The target is fructose-6-phosphate aldolase from a Bacteroidota bacterium, possibly a single domain of it.

Target sequence: MYILKTKGTAKIPDYIQIRDDNFVLVNHFKANVSKQTLEKFNYIKNVNEFTEMMNNLEYGVLKKIE

Starting antibody Fv, numbered sequentially along each chain: VH: QVQLQESGPGLVKPSETLSLTCTVSGGSISSRYTYWGWIRQPPGKGLEWIGSILSSGSTFYNPSLKSRVTISVDTSKNQFSLKMNSMTAADTAVYYCARQTLQQKTSTTLIMDLAFHYWGQGTLVTVSS VL: QSALTQPPSVSGAPGQRVAISCTGSSANFGDISYIHWYQQLPRTAPKLLIYGNNKRPSGVPDRFSGSQSGTSASLVITGLQPEDEADYFCQSYLLLSDQRVFGTGTKVTVL

Structure prediction before any mutation:
Amino acid sequence: MYILKTKGTAKIPDYIQIRDDNFVLVNHFKANVSKQTLEKFNYIKNVNEFTEMMNNLEYGVLKKIE
Amino acid sequence: QVQLQESGPGLVKPSETLSLTCTVSGGSISSRYTYWGWIRQPPGKGLEWIGSILSSGSTFYNPSLKSRVTISVDTSKNQFSLKMNSMTAADTAVYYCARQTLQQKTSTTLIMDLAFHYWGQGTLVTVSS
Amino acid sequence: QSALTQPPSVSGAPGQRVAISCTGSSANFGDISYIHWYQQLPRTAPKLLIYGNNKRPSGVPDRFSGSQSGTSASLVITGLQPEDEADYFCQSYLLLSDQRVFGTGTKVTVL
């Protein structure tokens, strides 16, 4: 699976995209998503580590996640 | 070096189905991180993306054309194809096949820029009775 | 509907600088990450000129440069040459909708 951050505008927040190994969009959510919401996703093993990764992502760069 | 060549009929009757094939040489259609696309250009006008396909069979279509377009891949022939139903005079255009490749930045990151790095020469398709 | 707007034409004398704008529509502004540019000489296929906003493929002269700021991008040709007379298209990938969109096209005329 892959993760990608999109750059927002003044009225549109940054978003996180989750894509499968064929780069098909699986999910997207606001980059300021709560840790409680992140805990609902089966592909997230450690919410604190995932949150740190999201904060450090470059915009428009796909990163492989396990 | 990768080369792409369009083939198919240059004349299609109104309401009939266009069928085009793109043959890939100098590289594999199964190349990683690669999308195979169709783009068209009416004479004297701009470029319109029709759709793209991965070697896995995953397809991506222009929403305005999706209802009448099918893109497929044949890995054994190193080819991908376009079918477009219900052709009209407005579909008269030069049809290009093209290759997009994600750029690897690190061992675990890719740049999702999706430029069309390689283009076929194009084939004119005229819709006329 | 086109998502990327370009001026229909620009012109300049040999040796001059010309700039071509590429602007996203309000419907697509927050979706655009990278802008690419293609040169199309008469009766030929488009050729990638600039990718990833500002990168030149091998063989493209350094008088061609690209930039992006917000929802707008620019292609600049310095030292304009007669062979630069062509149509120029911008293109982007819309991340939210998985679409590839081309600009409306700009004809560059060398006077």

All structures here are predicted, and each change in binding reflects how a model scores the interface, not a measurement.

The first mutant is VH L110→F / VL L96→V. VH L110, in CDR-H3, packs against target Y2, F23 and L62 and forms a backbone hydrogen bond with L62, while VL L96 only grazes target Q17 and L25. Computed binding is essentially unchanged, so the starting design stays. The phenylalanine keeps the backbone bond but packs only on Y2, and the valine remains peripheral. The larger ring appears tolerated, with no evident benefit.

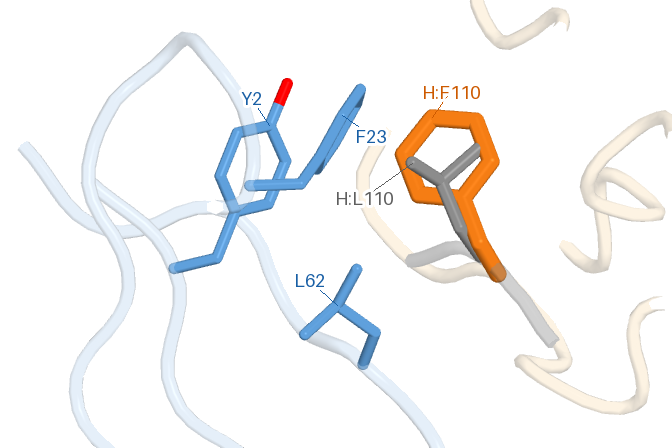
VH L110→F beside target Y2, F23 and L62, with the old side chain in gray, the new one in orange and the target in blue. Only one of the repeated predictions is pictured each time, with dashes for its possible hydrogen bonds; only those that persist from model to model count as bonds in the text.

VH L110→K / VL D98→L alters the same leucine along with a CDR-L3 aspartate that forms a salt bridge with target R19. Computed binding goes down sharply, and the model cannot place the antibody with confidence. A charge in a hydrophobic patch and the removal of an ion pair are both plausible causes.

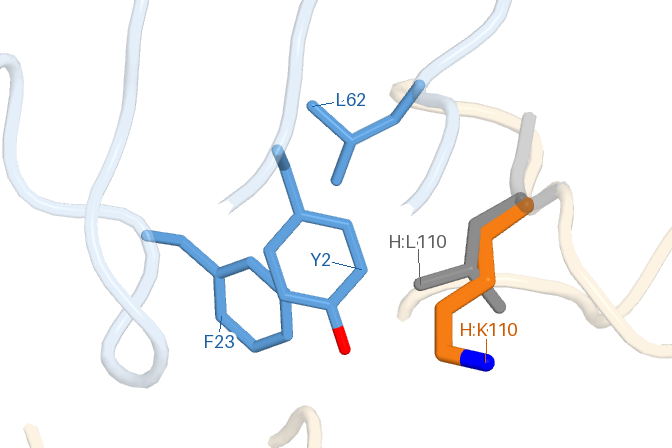
VH L110→K with target Y2, F23 and L62.

In VH I111→L / VL L95→V, the VH isoleucine lightly brushes target G60. The VL leucine packs on target L4 and T6, and its backbone hydrogen-bonds to Q17 and R19. This mutant is inferior by the score. VH L111 stays marginal, while the valine holds T6 and Q17 but loses L4 and R19. Its shorter reach may be the problem, although new contacts form nearby.

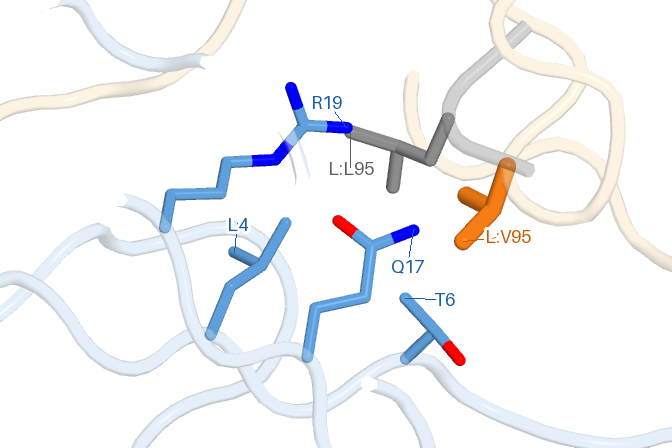
VL L95→V with target L4, T6, Q17 and R19.

VH T109→K / VH L110→I changes adjacent CDR-H3 residues, the threonine lying against target V61 and K63. Computed binding goes down. The isoleucine keeps the leucine's contacts, and the lysine gives up K63 for a salt bridge with target E58. Elsewhere, packing on target F23 and V24 thins and the backbone bond from VH M112 to target G60 disappears, suggesting that the loop sits less well.

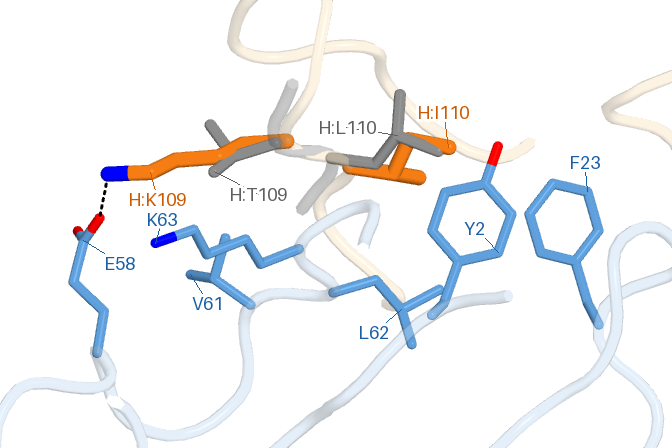
VH T109→K / VH L110→I with target Y2, F23, E58, V61, L62 and K63.

Next comes VH S58→T / VL S33→E. The first serine, in CDR-H2, skims target N22 and V24, and the second, in CDR-L1, has no stable contact. Computed binding goes up, making this the best design so far. The threonine hydrogen-bonds to N22 and packs against it, plausibly helped by its extra methyl group, while the glutamate hydrogen-bonds to the backbone of target K7. Either could account for the gain, and both are carried forward.

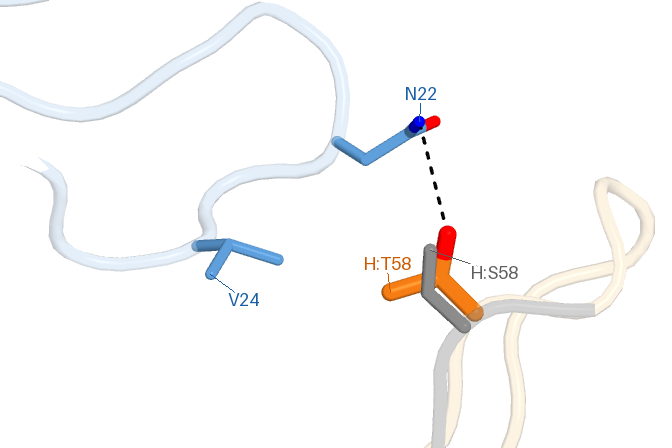
VH S58→T with target N22 and V24.

VH L102→S replaces a CDR-H3 leucine that rests on target F23. By the score, the mutant is far inferior. The serine makes no lasting contact, VH T58 lets go of target N22, and VH M112 leaves target L4. Since this is a lone mutation, it suggests that hydrophobic bulk against F23 steadies much of the interface.

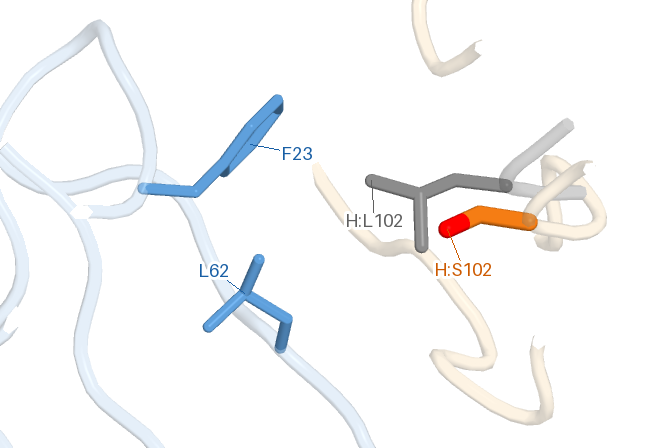
VH L102→S with target F23 and L62.

In VH S31→E / VH T108→D, the CDR-H1 serine has no regular partner, and the threonine shares a backbone hydrogen bond with target K64. This pair is superior by the score and joins the best design so far. The aspartate preserves that bond and adds a salt bridge with target K63. Charge pairing is the likelier explanation, as the glutamate makes no steady contact, but neither mutation is tested alone.

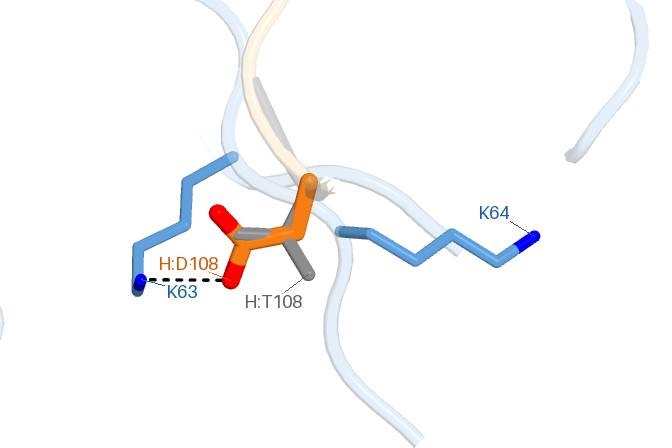
VH T108→D with target K63 and K64.

VH L110→M / VL S26→R returns to the leucine among target Y2, F23 and L62, and also changes a serine with no stable contact. Computed binding goes down. The methionine retains Y2 and L62 but loses F23, and the arginine finds no partner. The contacts do not settle the cause, since phenylalanine here also lost F23 without an overall penalty.

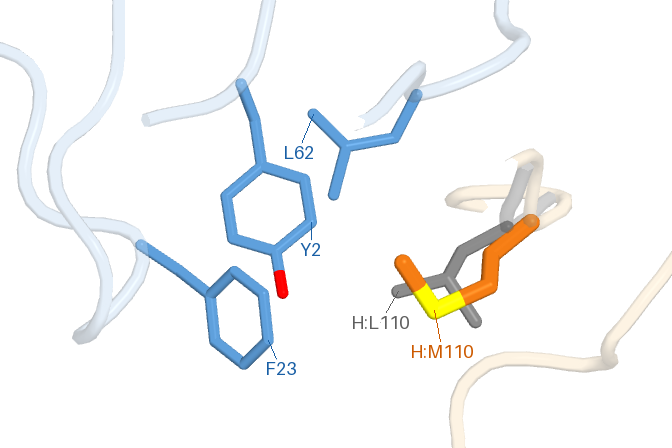
VH L110→M with target Y2, F23 and L62.

VH L54→F / VL G30→D involves a CDR-H2 leucine packed on target N22 and a CDR-L1 glycine at the fringe of target K7, T9 and I12. The result is inferior by the score. The new ring reaches target F23 as well as N22, but VH Y35 stops packing on F23 and VH T58 on N22. The ring may crowd its neighbors, or the still peripheral aspartate may restrict a loop that needs glycine's flexibility.

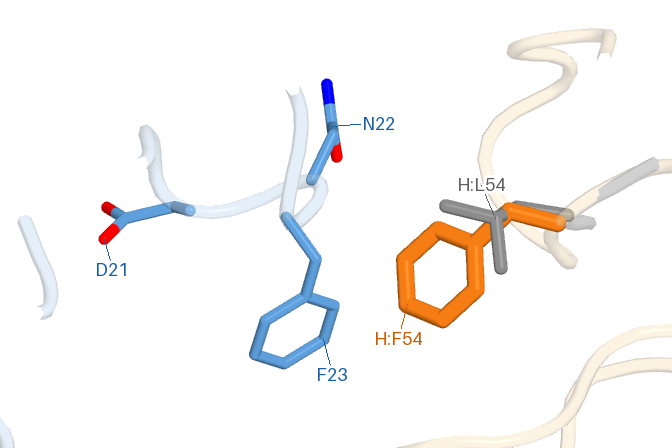
VH L54→F with target D21, N22 and F23.

VH Y35→L / VH T58→K replaces residues that pack on target F23 and N22, respectively. Computed binding goes down. The lysine lies along N22 and V24, but the leucine no longer holds the target. Removing an aromatic partner of F23 is a likely cost, though the lysine may contribute.

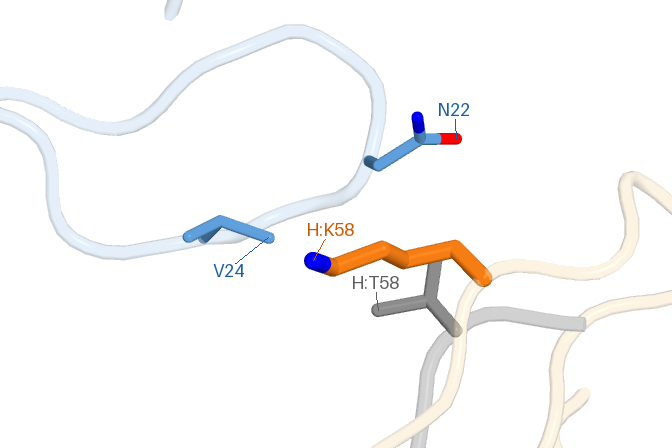
VH T58→K with target N22 and V24.

With VH Y33→F / VH I111→E, the residues changed are a CDR-H1 tyrosine on target F23 and the isoleucine at the edge of target G60. The mutant proves inferior by the score. Both replacements keep the old contacts, which leaves the drop unexplained.

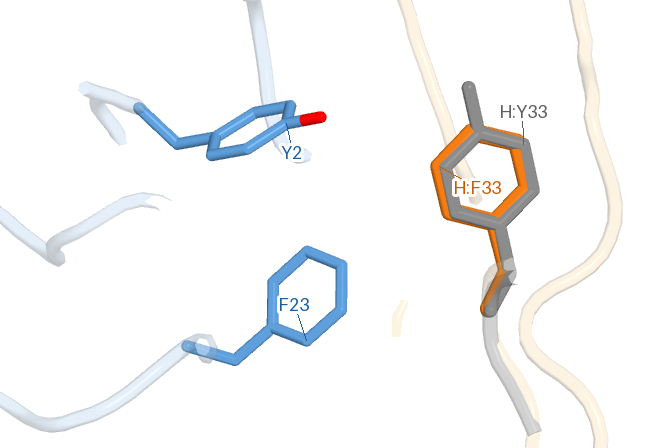
VH Y33→F with target Y2 and F23.

VH S56→Y / VH K105→H alters two polar links, the serine's hydrogen bond to target N22 and the lysine's salt bridge with target E58. Computed binding goes down steeply. The tyrosine only brushes N22, while the mostly uncharged histidine hydrogen-bonds to E58 and packs on target V61. Packing on target N22, V24 and L62 is also lost elsewhere. Bulk in a tight spot and loss of the charge pair may both matter.

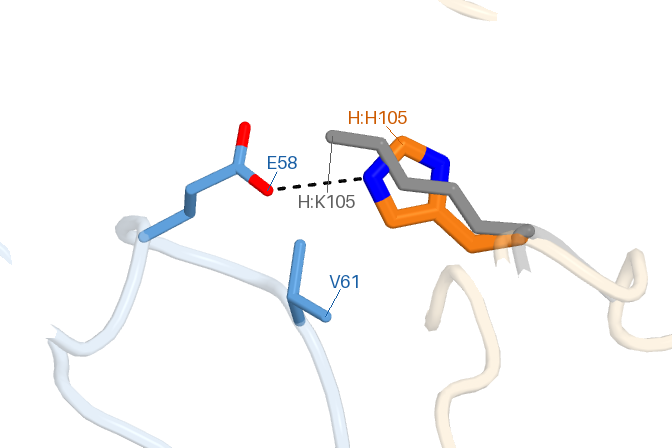
VH K105→H with target E58 and V61.

VH M112→F changes a CDR-H3 methionine that packs on target L4, R19 and L62, its backbone bonded to G60. Computed binding goes up, and the mutation enters the best design so far. The phenylalanine keeps all the same partners, although VH Y33 no longer packs on target F23. A broad, rigid ring probably fills the site better and may benefit from lying against the arginine.

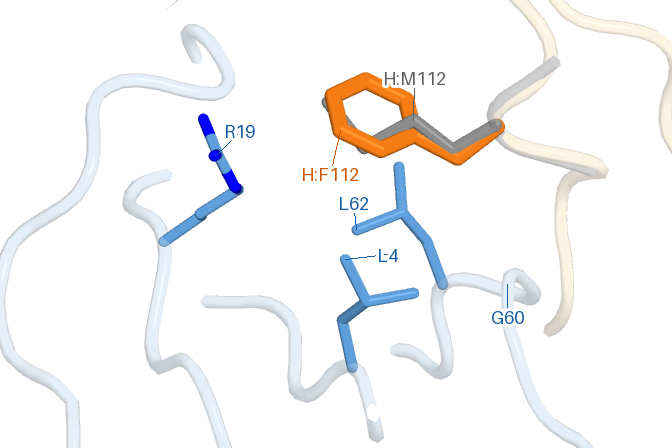
VH M112→F with target L4, R19, G60 and L62.

VH F112→L then replaces that ring between target L4, R19 and L62. This mutant is inferior by the score. The leucine keeps L4, L62 and the backbone bond but misses R19, which gains a hydrogen bond from VL Y93. Hydrophobic character alone seems insufficient here, and reach and shape probably count too.

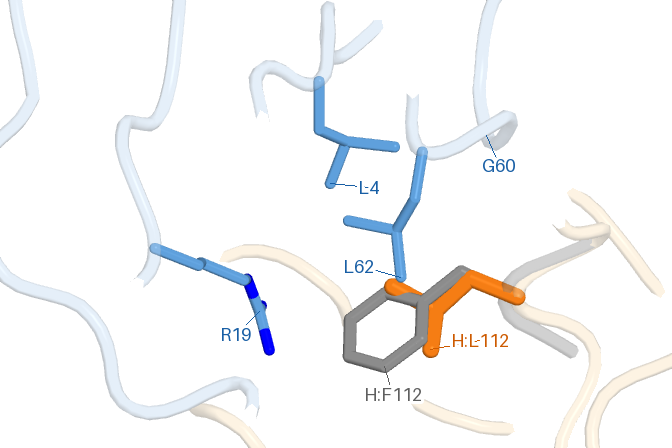
VH F112→L with target L4, R19, G60 and L62.

VH F112→L / VL Y34→T combines that mutation with one at a CDR-L1 tyrosine that packs on target G60 and hydrogen-bonds to its backbone. Computed binding again goes down relative to the best design so far. The threonine loses steady contact, and the leucine keeps only target L62. The tyrosine may help seat CDR-H3, but its share is unclear because the leucine is unfavorable by itself.

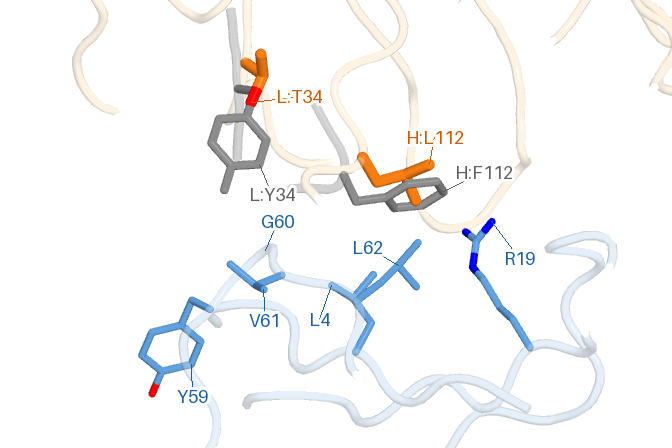
VH F112→L / VL Y34→T with target L4, R19, Y59, G60, V61 and L62.

VL Y93→W changes a CDR-L3 residue in slight contact with target R19. Computed binding holds about level, and the mutation is not kept. The tryptophan is equally marginal. VH Y33 and VH F60 gain packing on target F23 while VL L95 loses its bond to R19, changes that may offset each other.

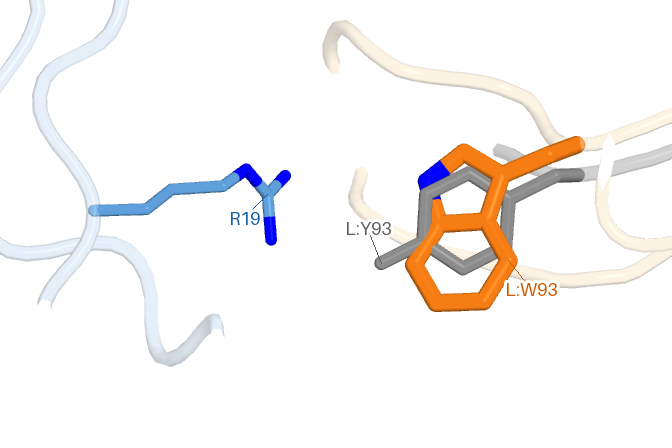
VL Y93→W with target R19.

The best design overall carries VH S31→E / VH S58→T / VH T108→D / VH M112→F / VL S33→E. Its interface is confidently predicted, and it is far superior to the start by the score.

Final sequence: VH: QVQLQESGPGLVKPSETLSLTCTVSGGSISERYTYWGWIRQPPGKGLEWIGSILSSGTTFYNPSLKSRVTISVDTSKNQFSLKMNSMTAADTAVYYCARQTLQQKTSDTLIFDLAFHYWGQGTLVTVSS VL: QSALTQPPSVSGAPGQRVAISCTGSSANFGDIEYIHWYQQLPRTAPKLLIYGNNKRPSGVPDRFSGSQSGTSASLVITGLQPEDEADYFCQSYLLLSDQRVFGTGTKVTVL

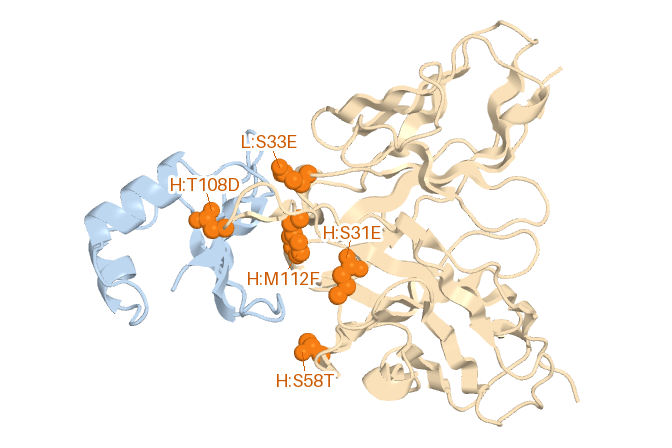
The final complex, with the target in pale blue, the antibody in pale orange and the side chains that differ from the start as orange spheres.

For this target, the predictions favor a CDR-H3 that makes backbone hydrogen bonds to target G60, L62 and K64 through VH positions 112, 110 and 108, and covers the neighboring hydrophobic surface. The clearest preferences, from single mutations, are phenylalanine over methionine or leucine at VH 112, against target L4, R19 and L62, and leucine over serine at VH 102, against target F23. Paired mutations give weaker support for keeping leucine at VH 110 and VL 95 and tyrosine at VH 35 and VL 34.

Around this core, the predictions favor complementary charges: VH D108 with target K63, VH K105 with target E58, and VL D98 with target R19. Target N22 appears best served by small hydroxyl side chains at VH 56 and 58. The changes to avoid are shrinking the hydrophobic anchors, putting a charge at VH 110, removing those salt bridges, and crowding N22 with aromatic rings.